# Design review of a minibinder against a SpoU-type methyltransferase

The target was a bacterial tRNA/rRNA methyltransferase SpoU type domain-containing protein.

Target sequence: MNVAIENWQHDFNIGSIVRTANAFNVGGVHIVGRRRWNRRGAMVTDRYVHVQHHPDVDAFAAWAGEEGLSIVGVDNLPGAVPLESTPLPRDTVLLFGQEGPGLTDEAARVCELMVAIAQFGSTRSINAGAAAAIAMHAWIREHADLSSVEY

Starting binder sequence: SPTLTLEELRRLLRILSERKGMDREIAASVLRDAEEFLREEGEEEVDMYDVAFVMFLKYVAAGREEEFLDMFGVSRGGSPEEVVREMRRILQ

The two are predicted to dock like this:
């Protein structure tokens, strides 16, 4: 399972996403959109997590196709199905949008599946890091081999 | 967008390593990534916000995010702008 963020804003909130991804030993973290330095990919090659950059949505979708990954968007868009009751593909890249605007229309169009996280309060604003943690855990709950985990 | 030449980046990383406790392996990794980027793109300067971002991600990946924040005097709620401002101050 991989995780991707479209149009990441210039803030340090991505640190929680990377830390959570590392804790779950996900395949990689991907940044989609406008970062000049990392156009070649593979910005961080540490032993825990690998961060890659994709210059736009089309490049990201091409990469996912080559890797045999299904793109699953996580956003509260019309037509999204409930994350809590929807099976996720085993070979998945979870795609998140930035806080506020969420995923672009272009990003939504490359998603094989769009899921929404249930929110029961009067405010429909969930932090992008929290959304990522919830969606990653949903995949872990369904697919991870728990025989090797240490508590 | 403020930029750095490779010479300026090398000087920045040296100062951070000598005076702010920057991990020398991470500093070398940042420099190698920048050299490779400049060669591949045929460019002569790197964006300071990209430098801040790359340093941050390498520290987060190593489980050492707090060291990065302390190095630049930035809280977890802070911004890359604060880091870039400190980088410019260090080079002047």
């Amino acid at each position: 399972m991989n995780v991707a963020i479209e149009n990441w804003q210039h803030d340090f909130n991505i640190g929680s996403i990377v830390r959570t991804a590392n804790a779950f030993n996900v395949g990689g973290v991907h940044i989609v959109g406008r970062r000049r330095w990392n156009r070649r990919g593979a910005m961080v090659t540490d032993r825990y997590v690998h961060v890659q950059h994709h210059p736009d949505v089309d490049a990201f979708a091409a990469w996912a196709g080559e890797e045999g990954l299904s793109i699953v968007g996580v956003d509260n868009l019309p037509g999204a199905v409930p994350l809590e009751s929807t099976p996720l593909p085993r070979d998945t890249v979870l795609l998140f949008g930035q806080e506020g605007p969420g995923l672009t229309d272009e990003a939504a169009r490359v998603c094989e599946l769009m899921v929404a996280i249930a929110q029961f309060g009067s405010t429909r604003s969930i932090n992008a890091g929290a959304a990522a943690a919830i969606a990653m855990h949903a995949w872990i709950r369904e697919h991870a081999d728990l025989s090797s985990v240490e508590y | 967008s403020p930029t750095l030449t490779l010479e300026e980046l090398r000087r920045l990383l040296r100062i951070l390593s000598e005076r702010k406790g920057m991990d020398r392996e991470i500093a070398a990794s940042v420099l190698r990534d920048a050299e490779e980027f400049l060669r591949e793109e045929g460019e002569e300067e790197v964006d300071m916000y990209d430098v801040a971002f790359v340093m941050f991600l390498k520290y987060v990946a190593a489980g050492r995010e707090e060291e990065f924040l302390d190095m630049f005097g930035v809280s977890r709620g802070g911004s890359p702008e604060e880091v870039v401002r400190e980088m410019r101050r260090i080079l002047q």

All structures and binding effects described here were computed, and none was measured.

Round 1. The replacements E41A+E43D+A61R+E65P were expected to hurt, so the starting design remained the incumbent. Binder E41 and E43 had made no stable contact, but A61 in helix 3 had rested against target D46, and E65 in helix 4 had formed a salt bridge with target R19. The variant could not be placed reliably on the target. Proline at position 65 removed the charge needed for that bridge and may have disturbed the helix, although the blame could not be assigned to any one replacement.

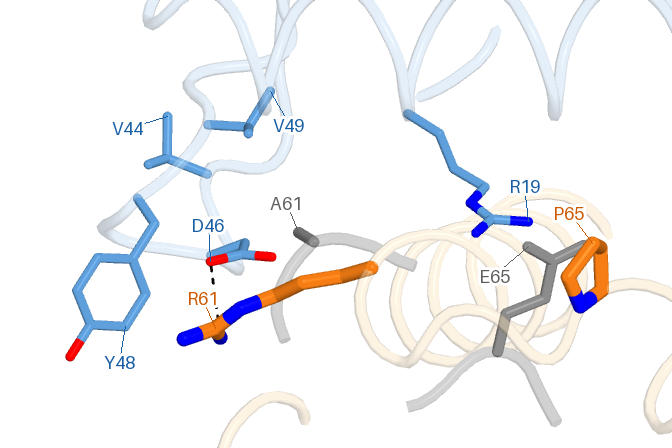
Binder replacements A61R+E65P near target R19, D46 and Y48, with old side chains in gray, new ones in orange and target residues in blue. The close-ups each come from a single predicted structure, whose polar contacts are dashed; the text follows the consensus of the predictions, so the two can differ.

Round 2. E41D+F53Q+F56S+V83K was also expected to hurt and was dropped. In binder helix 3, F53 had packed against target W8, I31, R35 and M43, and F56 against target F12, I14 and G15. Binder V83, in helix 5, had also met target F12, while E41 had no steady partner. No dependable binding pose emerged. Putting polar or charged side chains against such a largely nonpolar surface was a plausible cause, though their separate effects were unknown.

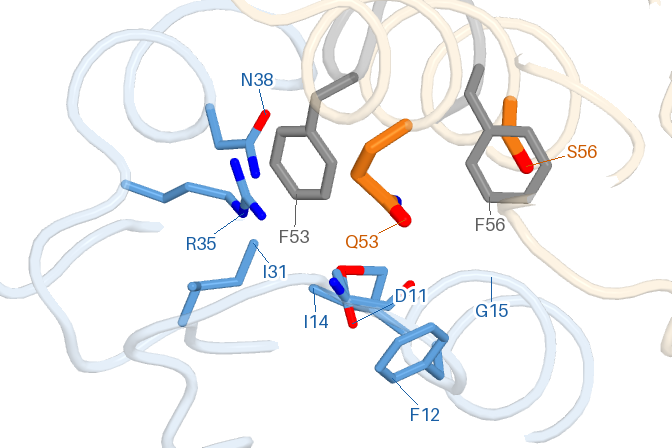
Binder replacements F53Q+F56S beside target F12, I14, G15, I31 and R35.

Round 3. Together, A34V+E36N+D50S+V83L were expected to hurt, and the incumbent stood. Binder D50, in helix 3, had made a salt bridge with target R35, packed against target W37 and hydrogen-bonded to its backbone. Binder A34 had also touched W37, V83 had touched target F12, and E36 had no regular partner. The variant's position on the target was uncertain. Serine could not supply the charge of D50, and the larger side chains at 34 and 83 may have crowded their surroundings, but neither explanation was tested alone.

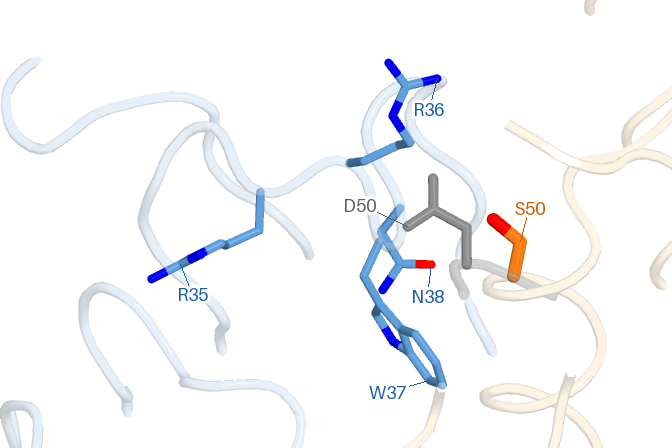
Binder replacement D50S with target R35, R36, W37 and N38.

Round 4. E36Q was expected to make little difference and was not kept. This position in binder helix 2 made no lasting contact with the target as either glutamate or glutamine. Exchanging an acid for an amide of similar size apparently mattered little where the charge had no partner across the interface.

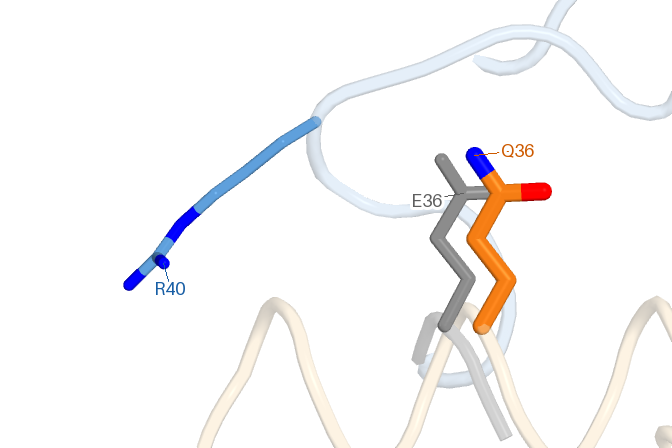
Binder replacement E36Q shown with target R40.

Round 5. L69Y was expected to help, and the variant became the incumbent. Binder L69, in helix 4, had packed against target F12, whereas the tyrosine only grazed it. The binder also shifted on the target: its V60 gained contact with target R19, while its D33 lost target W37 and its P80 lost target H10. The local contacts did not explain the gain. The larger ring may have acted indirectly, by favoring a different seating of the helices.

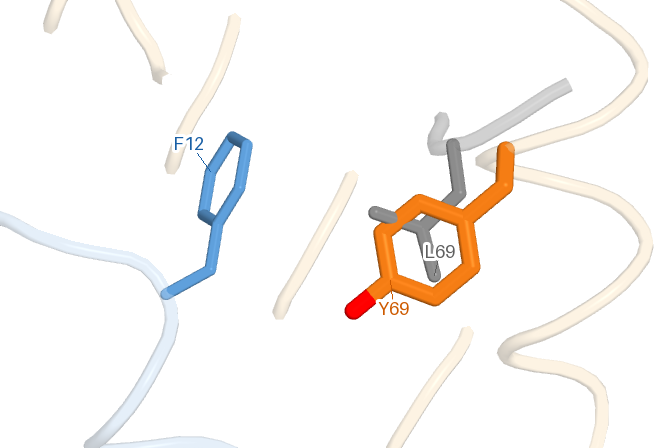
Binder replacement L69Y next to target F12.

Round 6. Made on the new incumbent, F53L was expected to hurt, and the phenylalanine stayed. In the shifted pose, binder F53 had reached target W8, H10, D11 and F12, but leucine retained only W8. Contacts appeared elsewhere, between binder D33 and target W37, binder L57 and target M43, and binder P80 and target H10, without making up the difference. Since both side chains are hydrophobic, the result suggested that this site needed the reach and broad face of a ring as well as nonpolar character.

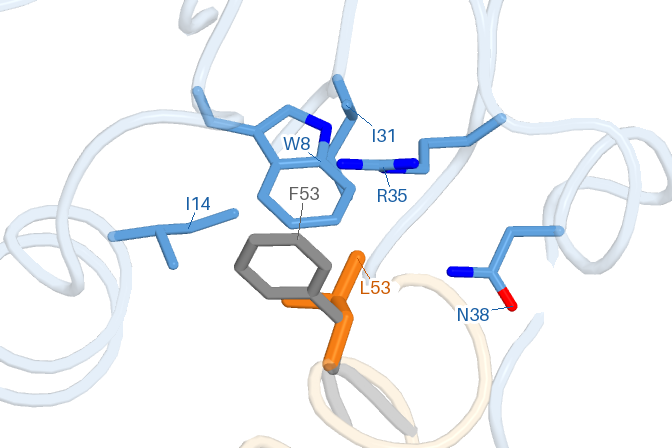
Binder replacement F53L near target W8, I14, I31 and R35, with the old binder laid onto the new pose.

Round 7. P80L was expected to help greatly and was carried forward alongside L69Y. Binder P80, in helix 5, had lain against target D11 and F12. Leucine packed against target W8, H10 and F12 and formed a backbone-to-backbone hydrogen bond with H10. The pose moved again, bringing binder Y49 onto target W37, binder F53 onto target V51, and binder V74 onto target F12. Leucine offers both a longer nonpolar side chain to fit among rings and a backbone NH, which proline lacks. Either feature could have helped the binder settle against this target loop, and the new contacts elsewhere may have contributed too.

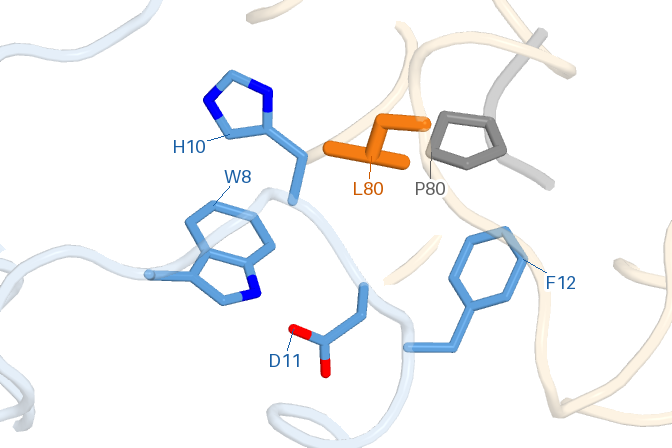
Binder replacement P80L with target W8, H10, D11 and F12.

Round 8. The replacement V60S was expected to hurt and was discarded. Binder V60, in helix 3, had fitted against G15, V18 and R19 on a target helix. Serine made a hydrogen bond to the backbone of G15 but gave up that packing. Also lost were the salt bridge from binder E65 to target R19 and a backbone hydrogen bond between binder G78 and target F12. Glycine leaves a hollow on a helix surface, and valine probably filled it in a way that steadied nearby interactions. The new hydrogen bond was evidently a poor exchange.

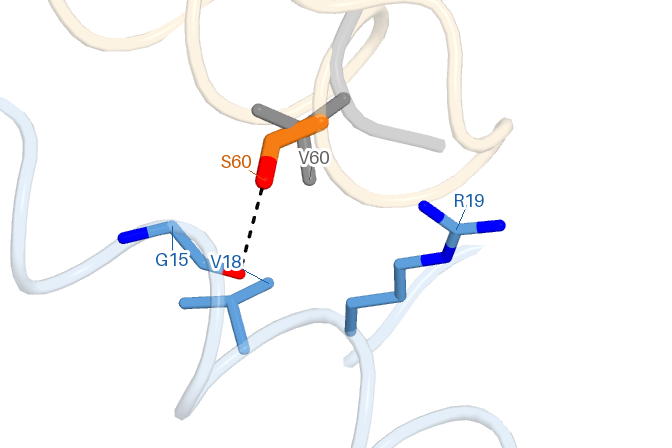
Binder replacement V60S facing target G15, V18 and R19.

Round 9. F37Y+F56P+E65D+L80Q was expected to hurt badly, leaving the incumbent in place. Binder F37, in helix 2, had covered target G41, A42 and M43, and binder F56 had met target F12 and G15. Binder E65 had paired with target R19, and binder L80 had sat among target W8, H10 and F12. The variant yielded no trustworthy pose. Proline could have distorted helix 3, aspartate shortened the reach toward R19, and glutamine put a polar group where leucine had packed. Any of these could have contributed.

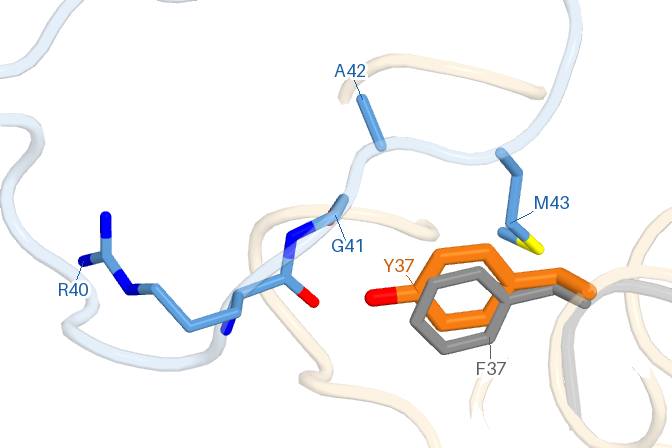
Binder replacement F37Y near target R40, G41, A42 and M43, with the variant laid onto the earlier design's pose.

Round 10. The combination F53L+L57F+F68L+S75G was expected to hurt severely and was rejected. Binder F53 had packed against target W8, I14, I31 and V51, and L57, a helical turn away, against target V18, T45 and V51. Binder F68 had leaned on target F12, which the loop residue S75 only brushed. The new complex was too uncertain for its contacts to be read. F53L had already been unfavorable alone, though in an earlier pose. Moving ring bulk from position 53 to 57 and trimming it at 68 may have spoiled the fit, even though all three stayed hydrophobic.

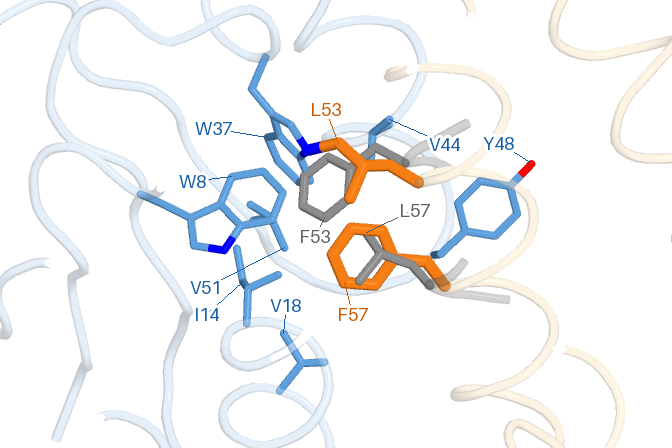
Binder replacements F53L+L57F among target W8, I14, V18, V44 and V51.

Round 11. On its own, F56H was expected to hurt, so it was not adopted. Binder F56 had spanned target F12 and G15, while histidine kept F12 and no longer reached G15. Its smaller, more polar ring probably covered this nonpolar patch less well and was more costly to remove from water. That reading agreed with the serine and proline variants at this position, although both had carried other replacements.

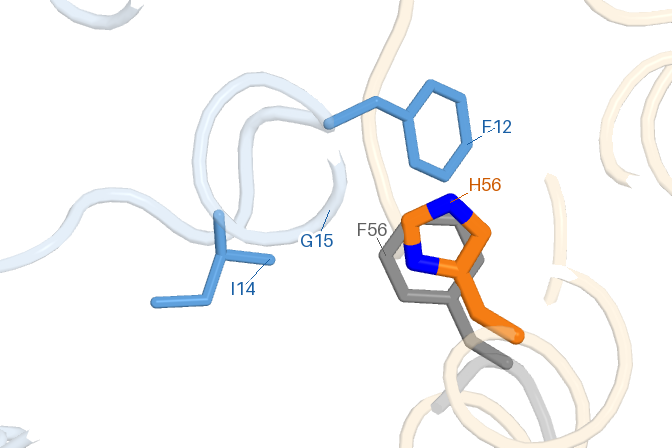
Binder replacement F56H beside target F12, I14 and G15.

Round 12. Tried alone, F37Y was expected neither to help nor to hurt appreciably, and the incumbent was retained. Binder F37 had packed on the target loop at G41, A42 and M43, whereas tyrosine made only glancing contact with target R39. Losing that packing at so little cost suggested a secondary part of the interface. It also made F37Y unlikely to account, by itself, for the large setback in round 9.

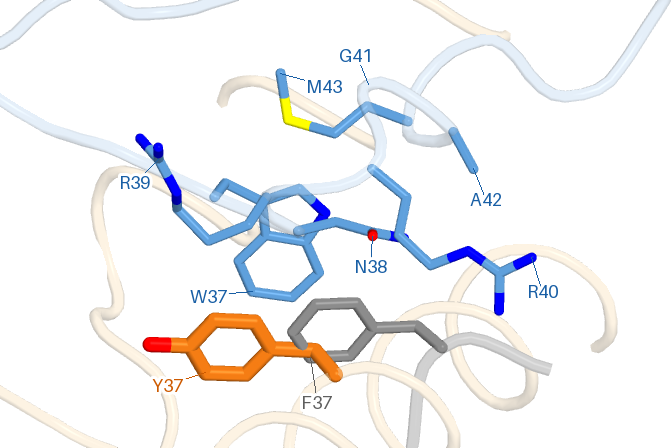
Binder replacement F37Y along the target stretch from W37 to M43.

Round 13. E45Q was expected to leave binding about the same and was not carried forward. Neither the old nor the new side chain at this binder loop position engaged the target consistently. As in round 4, an acid with no target partner could apparently be neutralized with little consequence.

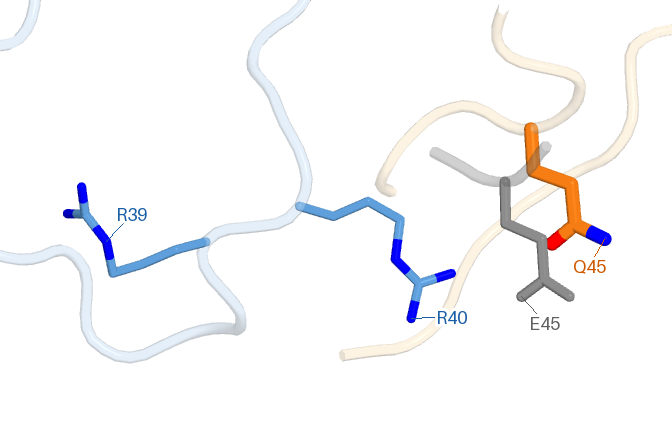
Binder replacement E45Q shown with target R39 and R40.

Round 14. The charge reversal E65K was expected to hurt a great deal, and glutamate was kept. Binder E65 had both packed against target R19 and formed a salt bridge with it. With lysine there, no convincing pose was found. The likely reason was that an attraction had been replaced by repulsion between positive charges. This round isolated position 65 as sensitive, consistent with rounds 1 and 9, but it did not separate the cost of losing the bridge from that of adding a like charge.

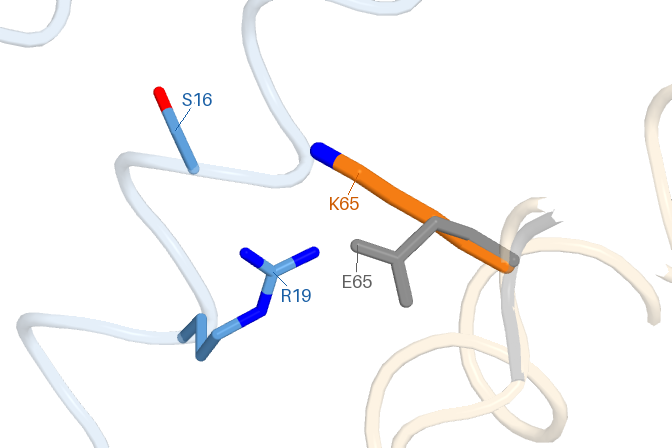
Binder replacement E65K near target S16 and R19, with the variant laid onto the earlier design's pose.

Round 15. Y49M+A61V+S79D+E81D was expected to help and became the incumbent. In binder helix 3, position 49 exchanged contact with target W37 for packing on target H10, and V61 packed against target Y48 where alanine had only skimmed target D46. Binder D79 settled against target D11, whereas serine had lightly touched target H10, D11 and F12. Binder D81 kept the hydrogen bond to target H10 but lost the glutamate's packing there and its salt bridge with target R36. Elsewhere, binder K58 gained a salt bridge with target D46. The new packing and bridge may have outweighed the losses and the closeness of two aspartates, but no single replacement could be credited.

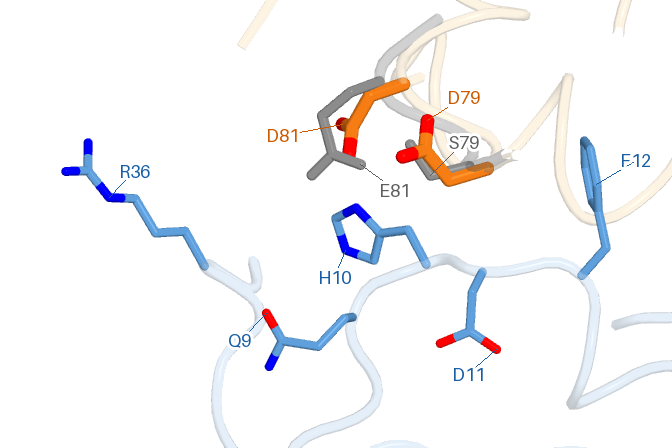
Binder replacements S79D+E81D with target H10, D11, F12 and R36.

The best design overall was the incumbent after round 15, carrying Y49M+A61V+L69Y+S79D+P80L+E81D. Together these replacements were expected to help greatly relative to the start, and the interface was predicted with confidence.

Final binder sequence: SPTLTLEELRRLLRILSERKGMDREIAASVLRDAEEFLREEGEEEVDMMDVAFVMFLKYVVAGREEEFYDMFGVSRGGDLDEVVREMRRILQ

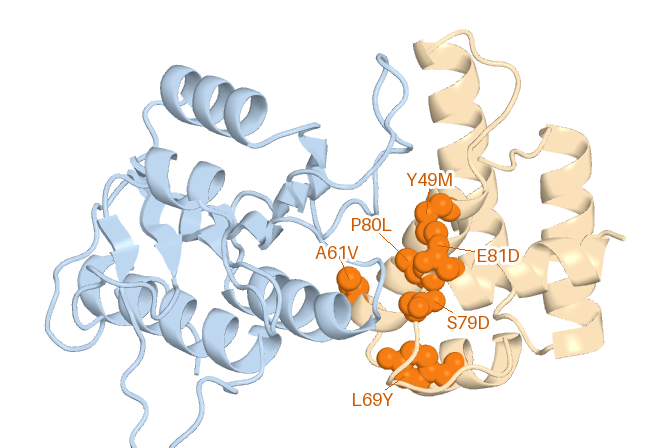
The whole final complex, with the target in pale blue, the binder in pale orange and side chains that differ from the start as orange spheres.

The predictions favored a binder that laid well-fitted nonpolar side chains against target W8, F12 and the helix bearing G15 and R19. On binder helix 3, that meant phenylalanine at 53 and 56 and valine at 60, each supported by a single replacement that fared worse. Leucine was strongly preferred to proline at binder position 80, where it combined packing with a backbone hydrogen bond to target H10. Tyrosine was preferred to leucine at 69, and in the final model it joined binder F56, F68, V74, L80 and V83 around target F12. The clearest charge preference was for glutamate at binder position 65, opposite target R19. Binder M49, V61, D79 and D81 were favored only as a group, while positions 36, 37 and 45 tolerated conservative changes. The predictions argued against smaller or more polar side chains at binder positions 53, 56 and 60, and especially against a positive charge facing target R19.